# Side-chain preferences of a minibinder against an ACT domain

The binder covers a surface of an ACT domain-containing protein from Anaerolineae that comprises a helix, the strand beside it and part of the adjoining sheet face. Nothing here is assayed: all structures and effects on binding are computed predictions.

Target sequence: MTQSVLTLKLLEPVFGILKLPPTHPFPHWLANVPLYFVARTEDEFSVMCPQAVIPVGLEYSRDWRCLRVHGDLAFDEIGVAARLARPLADAVLSIFVVSTHDRDYVFVAQQDLPKAVAVYESSDFLVIK

Starting binder sequence: RPDRFDVTLIFFRDEGGVVVKTDTVVPDADNREGDAVLAKADASRTDHPEKFVGFFLHIKERN

Here is the predicted structure of the unmutated complex.
């Protein structure tokens, strides 16, 4: 096998991405949401979550889809971020990659999803859902 | 025509029970600069895997 196939699972939720002030308290409306990502920096408190839970009146970047790397995140292999990002960057797509202790996630705009899937499937990836 | 990107990497590691954040921001990156940030993201996982917490990587197309 010249290169392992990475399986990406398309997650069902449609995500929104919003920027809150860096001192914003943790949003209580996330309390029971099973999947979200937050990052507090000196410049912002960034939130990525299912857009259905975002309160009416807040502005956010809409209609993001998430592809999760399927499988355990015990691998320490070099180049996973590059392997996820480079094919989509070459196709001129804007993305987020989020890596946690156990999982990796790629976010693309819904309008870009068909192209992103086609690019991945033309490489050493499999996309399921 | 070369593609240009705004690339942001925020990574987090555990230093003795305290989570430490490191930011890398490269506006208007060419491919070489973008590849360097990708390599840094991957190195954050492998250099000290016991300290690795996670990262956010945003690649925004400029063209």
């Amino acid at each position: 096998m010249t290169q392992s196939v990475l399986t990406l699972k398309l997650l069902e939720p449609v995500f929104g991405i919003l920027k809150l002030p860096p001192t914003h308290p943790f949003p209580h409306w996330l309390a029971n949401v099973p999947l979200y990502f937050v990052a507090r920096t000196e410049d912002e408190f960034s939130v990525m979550c299912p857009q259905a839970v975002i309160p009416v009146g807040l502005e956010y970047s809409r209609d993001w889809r998430c592809l999760r790397v399927h499988g355990d995140l015990a691998f320490d292999e070099i180049g996973v971020a590059a392997r996820l990002a480079r094919p989509l960057a070459d196709a001129v797509l804007s993305i987020f990659v989020v890596s946690t202790h156990d999982r990796d996630y790629v976010f693309v705009a819904q309008q870009d999803l068909p192209k992103a899937v086609a690019v991945y499937e033309s490489s050493d990836f499999l996309v399921i859902k | 025509r070369p593609d240009r990107f705004d690339v942001t990497l925020i990574f987090f590691r555990d230093e003795g029970g305290v989570v430490v954040k490191t930011d890398t921001v490269v506006p208007d990156a060419d491919n070489r600069e973008g590849d360097a940030v990708l390599a840094k993201a991957d190195a954050s996982r492998t250099d000290h895997p016991e300290k690795f917490v996670g990262f956010f990587l945003h690649i925004k197309e400029r063209n």

The 63-residue binder pairs its third strand with the target backbone from I95 to H101 and lays its helix against the target's helix. Below, target residues are labelled as such, and all others belong to the binder. The starting design is the first running best.

## 1. D3I, R45Q, T46V

Loop residue D3 grazes target D90 and V92. In the helix, R45 hydrogen-bonds to target S99 and forms a salt bridge with target D104, while T46 makes no lasting contact. Versus the running best, this mutant is probably a much weaker binder. It has no reliable placement on the target. Loss of the salt bridge is a plausible cause, although no substitution is isolated.

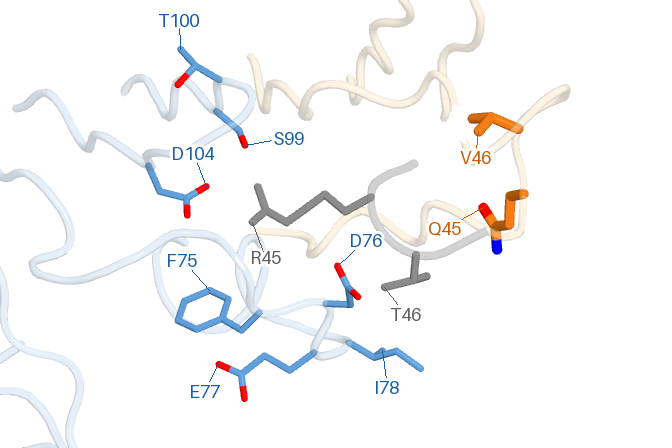
R45Q and T46V overlaid on the earlier pose near target S99 and D104, with old side chains gray, new ones orange and target residues blue. The close-ups each come from a single predicted structure, whose polar contacts are dashed; the text follows the consensus of the predictions, so the two can differ.

## 2. F55L, I59L, K60R

In the third strand, F55 lies against target V97 and S99, and I59 against target I95, each also making backbone hydrogen bonds. K60 skims target S94. In short, binding is likely worse. The modelled pose is uncertain, so contacts cannot explain the decline.

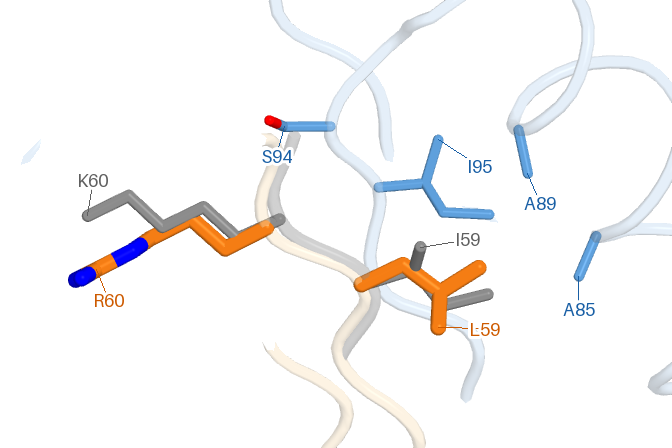
I59L and K60R with target A85, A89, S94 and I95.

## 3. N31D, L57P, E61H

Helix residue N31 lightly touches target R86. In the third strand, L57 pairs with and rests on target V97, while E61 contacts target V92 and makes a backbone hydrogen bond to target S94. The combination is a large predicted loss for binding. No dependable complex emerges. Proline lacks an amide hydrogen and may interrupt the pairing at its centre, though the other substitutions could contribute.

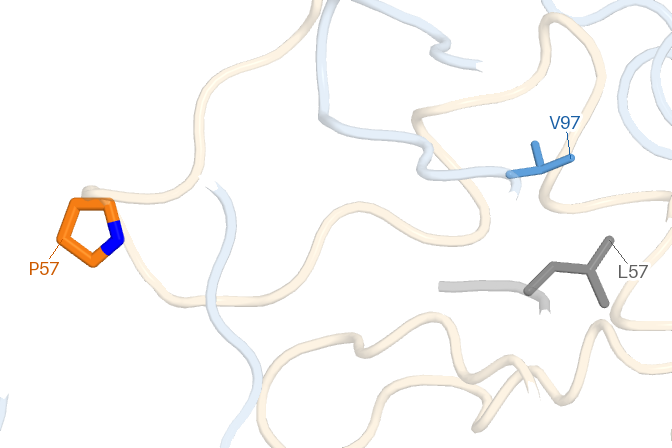
L57P overlaid on the earlier pose beside target V97.

## 4. D3P

D3, in the N-terminal loop, makes only marginal contact with target D90 and V92. The mutant's engagement with the target likely intensifies, and it becomes the running best. P3 settles against target V92. Proline may help by offering a nonpolar ring, stiffening the loop and removing a negative charge near target D90.

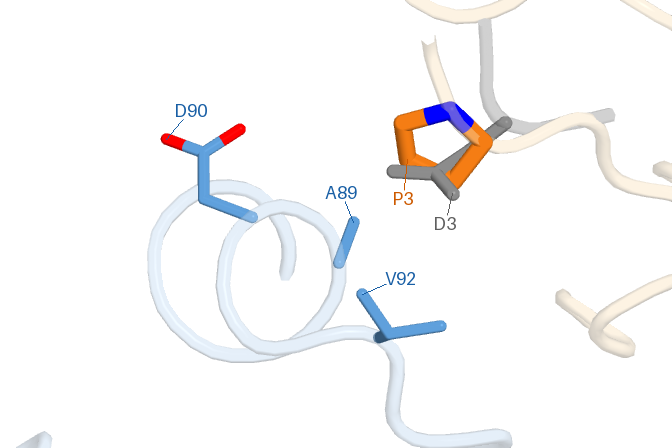
D3P with target A89, D90 and V92.

## 5. A41T

Helix residue A41 just reaches target A81. Here A41T sharply lowers predicted binding. The mutant cannot be placed with confidence. Threonine's branched side chain may crowd the gap between the helices, and it also favors helical structure less than alanine does.

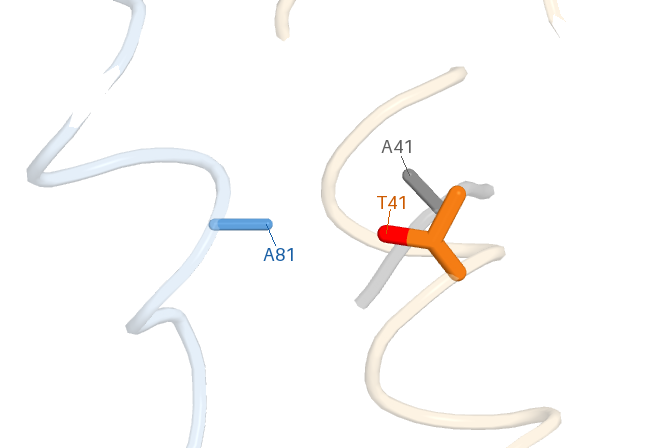
A41T beside target A81.

## 6. L57E

L57, midway along the paired strand, meets target V97 through both backbone hydrogen bonding and packing. Versus the running best, L57E is probably a far weaker binder. Its position on the target is unresolved. Glutamate can still form backbone bonds, so the likely problem is a charge placed against a nonpolar valine.

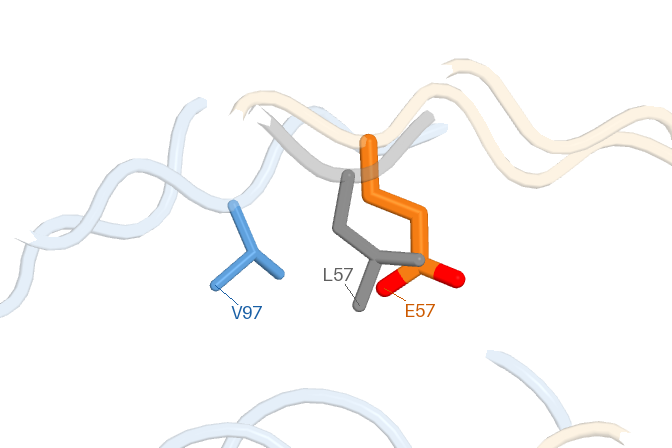
L57E beside target V97.

## 7. D35E

Helix residue D35 forms a salt bridge with target R86. For D35E, the prediction comes down to worse binding. E35 retains the bridge, so the contacts leave the result unexplained. The longer side chain may be more costly to hold in place.

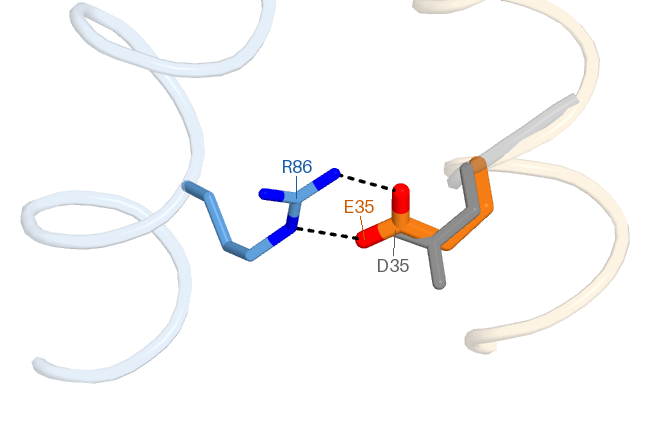
D35E beside target R86.

## 8. G34L

G34 sits in the helix without a persistent target contact. G34L is a predicted gain for binding and joins D3P in the running best. L34 lies against target R86, to which N31 now hydrogen-bonds. Leucine probably covers the arginine's aliphatic stem, and replacing glycine may also steady the helix.

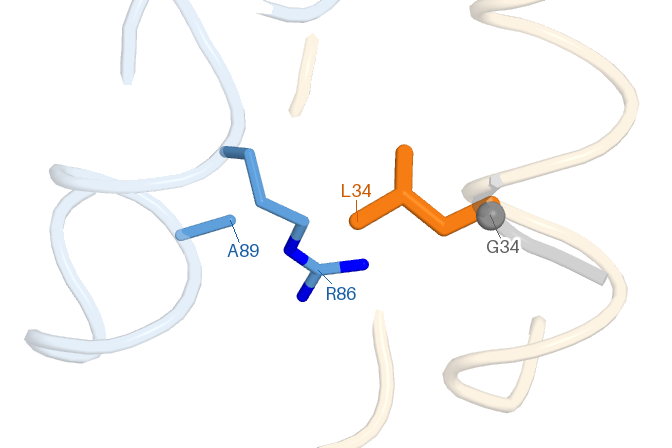
G34L with target R86 and A89.

## 9. D35S, L38K, D42R

Along the helix, D35 pairs with target R86, and L38 rests on target A82 and A85. D42 touches target G79 and A81 and hydrogen-bonds to the backbone of target V80, A81 and A82. This mutant's engagement likely fades severely. No credible pose remains. The substitutions plausibly remove a salt bridge, put charge on a nonpolar patch and uncap the start of the target helix, but their effects cannot be separated.

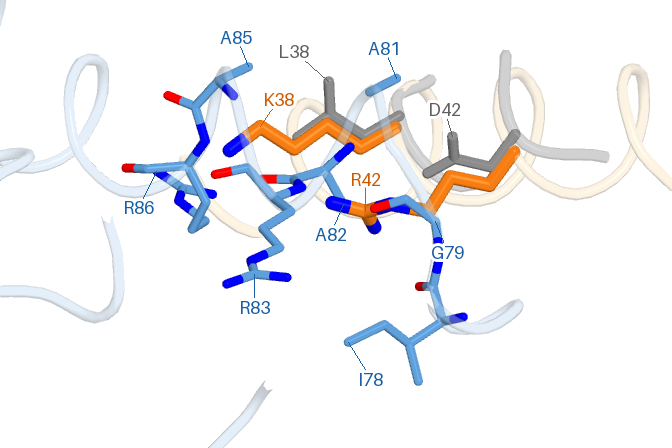
D42R and L38K overlaid on the earlier pose near target G79, A81, A82, A85 and R86.

## 10. D42W, R45Y, V53M

D42 caps the target helix, R45 bonds to target S99 and D104, and V53 in the third strand pairs with the backbone of target H101. Here the substitutions greatly lower expected binding. The bound arrangement is uncertain. Neither aromatic replacement supplies the charge it displaces, which may account for the loss, although V53M could also matter.

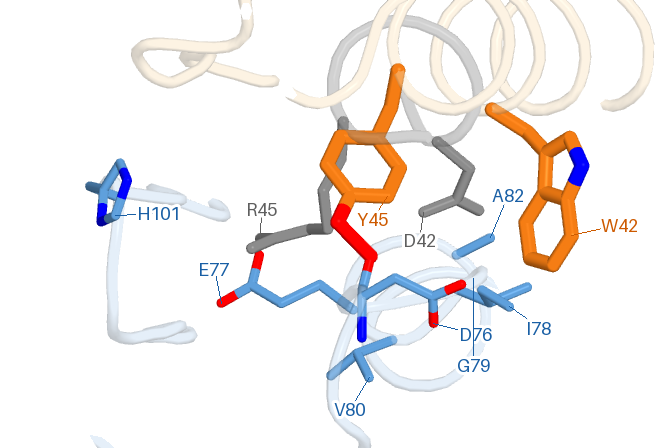
D42W and R45Y with target G79, V80, A82 and H101.

## 11. I10N, F55Y, L57F

First-strand I10 brushes target T41. F55 and L57 both cover target V97, and F55 also contacts target S99. Versus the running best, this mutant is probably much the weaker binder. Y55 and F57 keep the packing and backbone bonds, but N10 has no stable contact and L38 loses target A85. These modest changes do not readily explain so large a loss. Crowding by the larger side chains or a less stable binder sheet is possible.

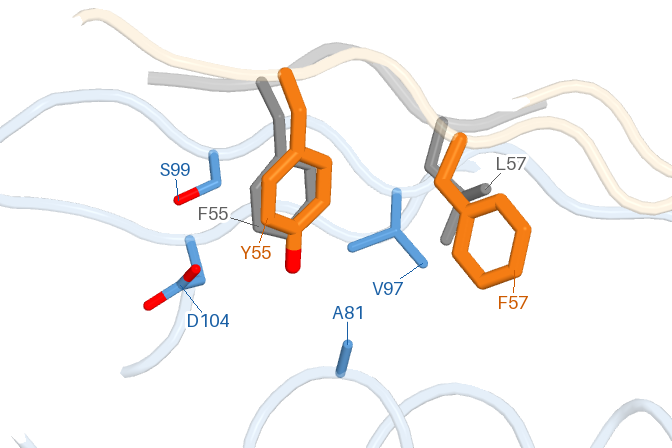
F55Y and L57F with target A81, V97, S99 and D104.

## 12. F11V, D23V, E61P

First-strand F11 has no regular target contact, and second-strand D23 lies near the like charge of target E42. E61 touches target V92 and makes a backbone hydrogen bond to target S94. In brief, binding is likely better, and all three substitutions are carried forward.

P61 fits against target V92, L93 and S94, while neither valine makes sustained contact. K21 loses a salt bridge with target E42, and L38 loses target A85. Broader packing on the target loop and reduced repulsion may outweigh those losses, but no single substitution can be credited.

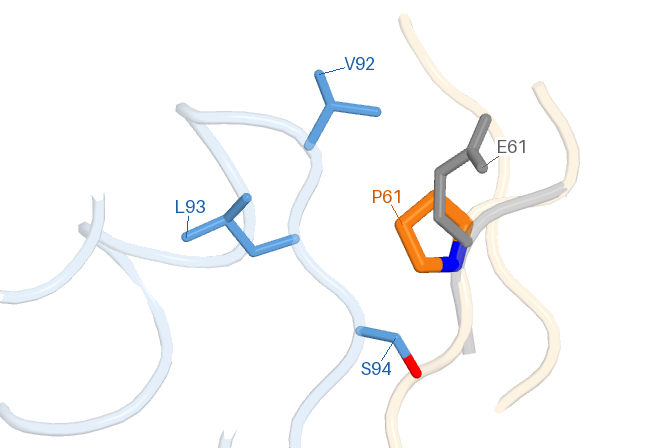
E61P with target V92, L93 and S94.

## 13. I10M, F12G, L34F

In the first strand, I10 grazes target T41 and F12 rests on target A39. In the helix, L34 lies on target R86. The set is a large computed loss for binding. M10 and V20 now contact target T41, and F34 spans target R86 and A89. However, G12 has no steady partner, K21 leaves target T41 and N31 loses its bond to target R86. Glycine may weaken the sheet as well as removing packing, although its role is not isolated.

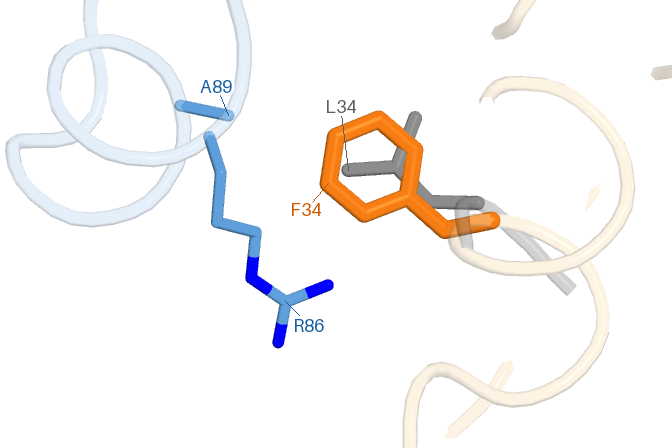
L34F with target R86 and A89.

## 14. F56L

F56 projects from the third strand onto target M48, F96 and V98. The mutant's engagement likely remains about steady, and the running best keeps F56. L56 only skims those residues and target A39 and V97. This tolerance suggests that phenylalanine gains little more from the site than leucine does.

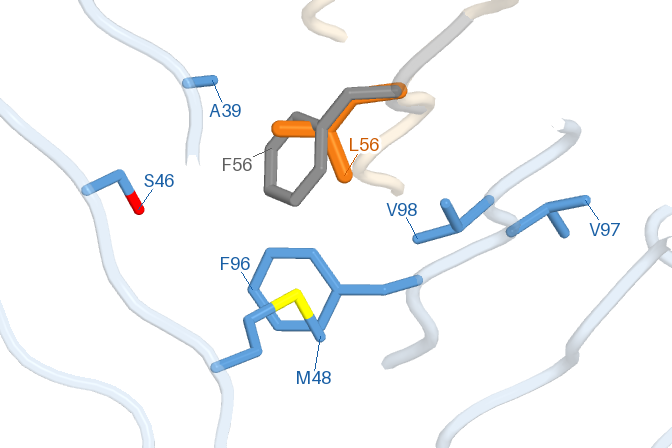
F56L with target A39, S46, M48, F96, V97 and V98.

## 15. I59L

I59 pairs with the backbone of target I95 and rests against that residue. Here I59L keeps predicted binding roughly steady and is not carried forward. L59 preserves the pairing but packs against target A89 instead. L38 regains target A85 while L34 loses target R86, changes that may offset each other. The decline in mutant 2 therefore probably involves F55L or K60R, although the background differs.

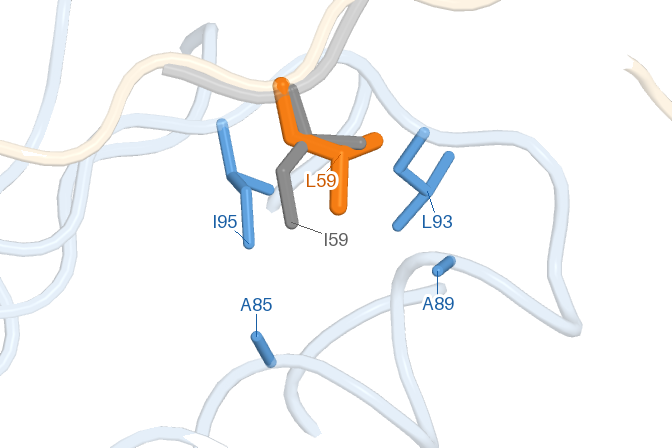
I59L with target A85, A89, L93 and I95.

## 16. R1G, K21P, F56W

Terminal R1 makes no lasting contact, second-strand K21 lies on target R40 and T41, and F56 covers target M48, F96 and V98. The combination is a predicted gain for binding and becomes the running best. G1 stays free of the target, and P21 retains target T41. W56 spreads across target F37, V38, A39, S46, V47, M48 and V98. The larger ring plausibly fills this mostly nonpolar face better, though the accompanying substitutions may share the credit.

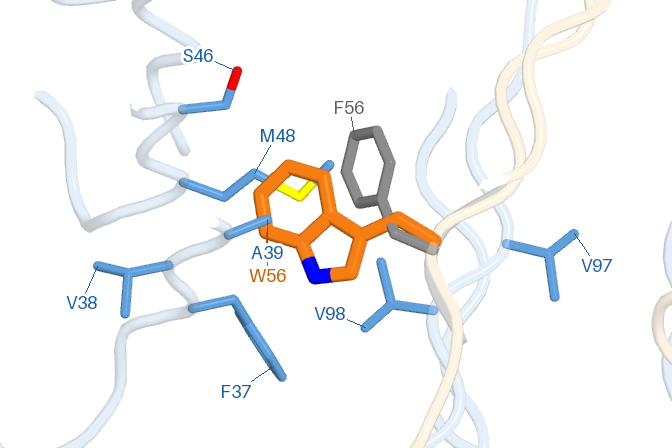
F56W with target F37, V38, A39, S46, M48, V97 and V98.

## The overall best design

Mutant 16 is the overall best and is predicted to bind far better than the start. It carries R1G, D3P, F11V, K21P, D23V, G34L, F56W and E61P, and its interface is modelled with confidence.

Final binder sequence: GPPRFDVTLIVFRDEGGVVVPTVTVVPDADNRELDAVLAKADASRTDHPEKFVGFWLHIKPRN

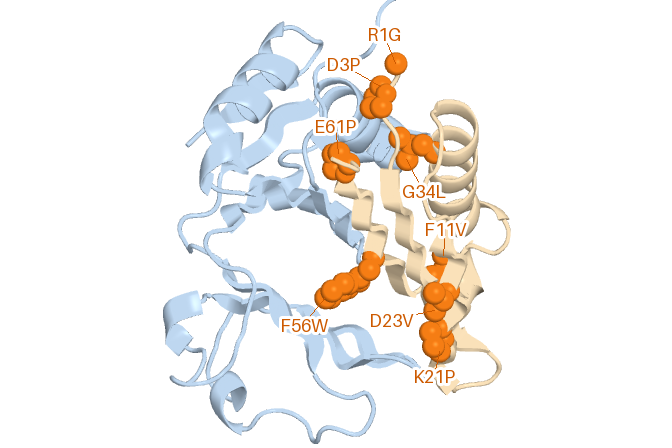
The whole final complex, with the target pale blue, the binder pale orange and side chains that differ from the start as orange spheres.

## What this target wants from a binder

The predictions favor a strand whose backbone at positions 53, 55, 57 and 59 pairs with target H101, S99, V97 and I95. Nonpolar side chains support it: phenylalanine at 55, leucine at 57, and isoleucine or leucine at 59. The best design adds tryptophan at 56 across the target sheet and prolines at 3 and 61 beside target V92, though only P3 is assessed alone.

On the helix, they favor a small alanine at 41, with leucine at 34 and aspartate rather than glutamate at 35 against target R86. The best design also retains L38 on target A82, D42 capping the target helix and R45 bridging to target D104.

The predictions argue against a negative charge at 57 and threonine at 41. With less certainty, because the evidence comes from combined substitutions, they also disfavor proline in the middle of the paired strand, glycine at 12, positive charge at 38 or 42, and loss of the charges at 42 and 45.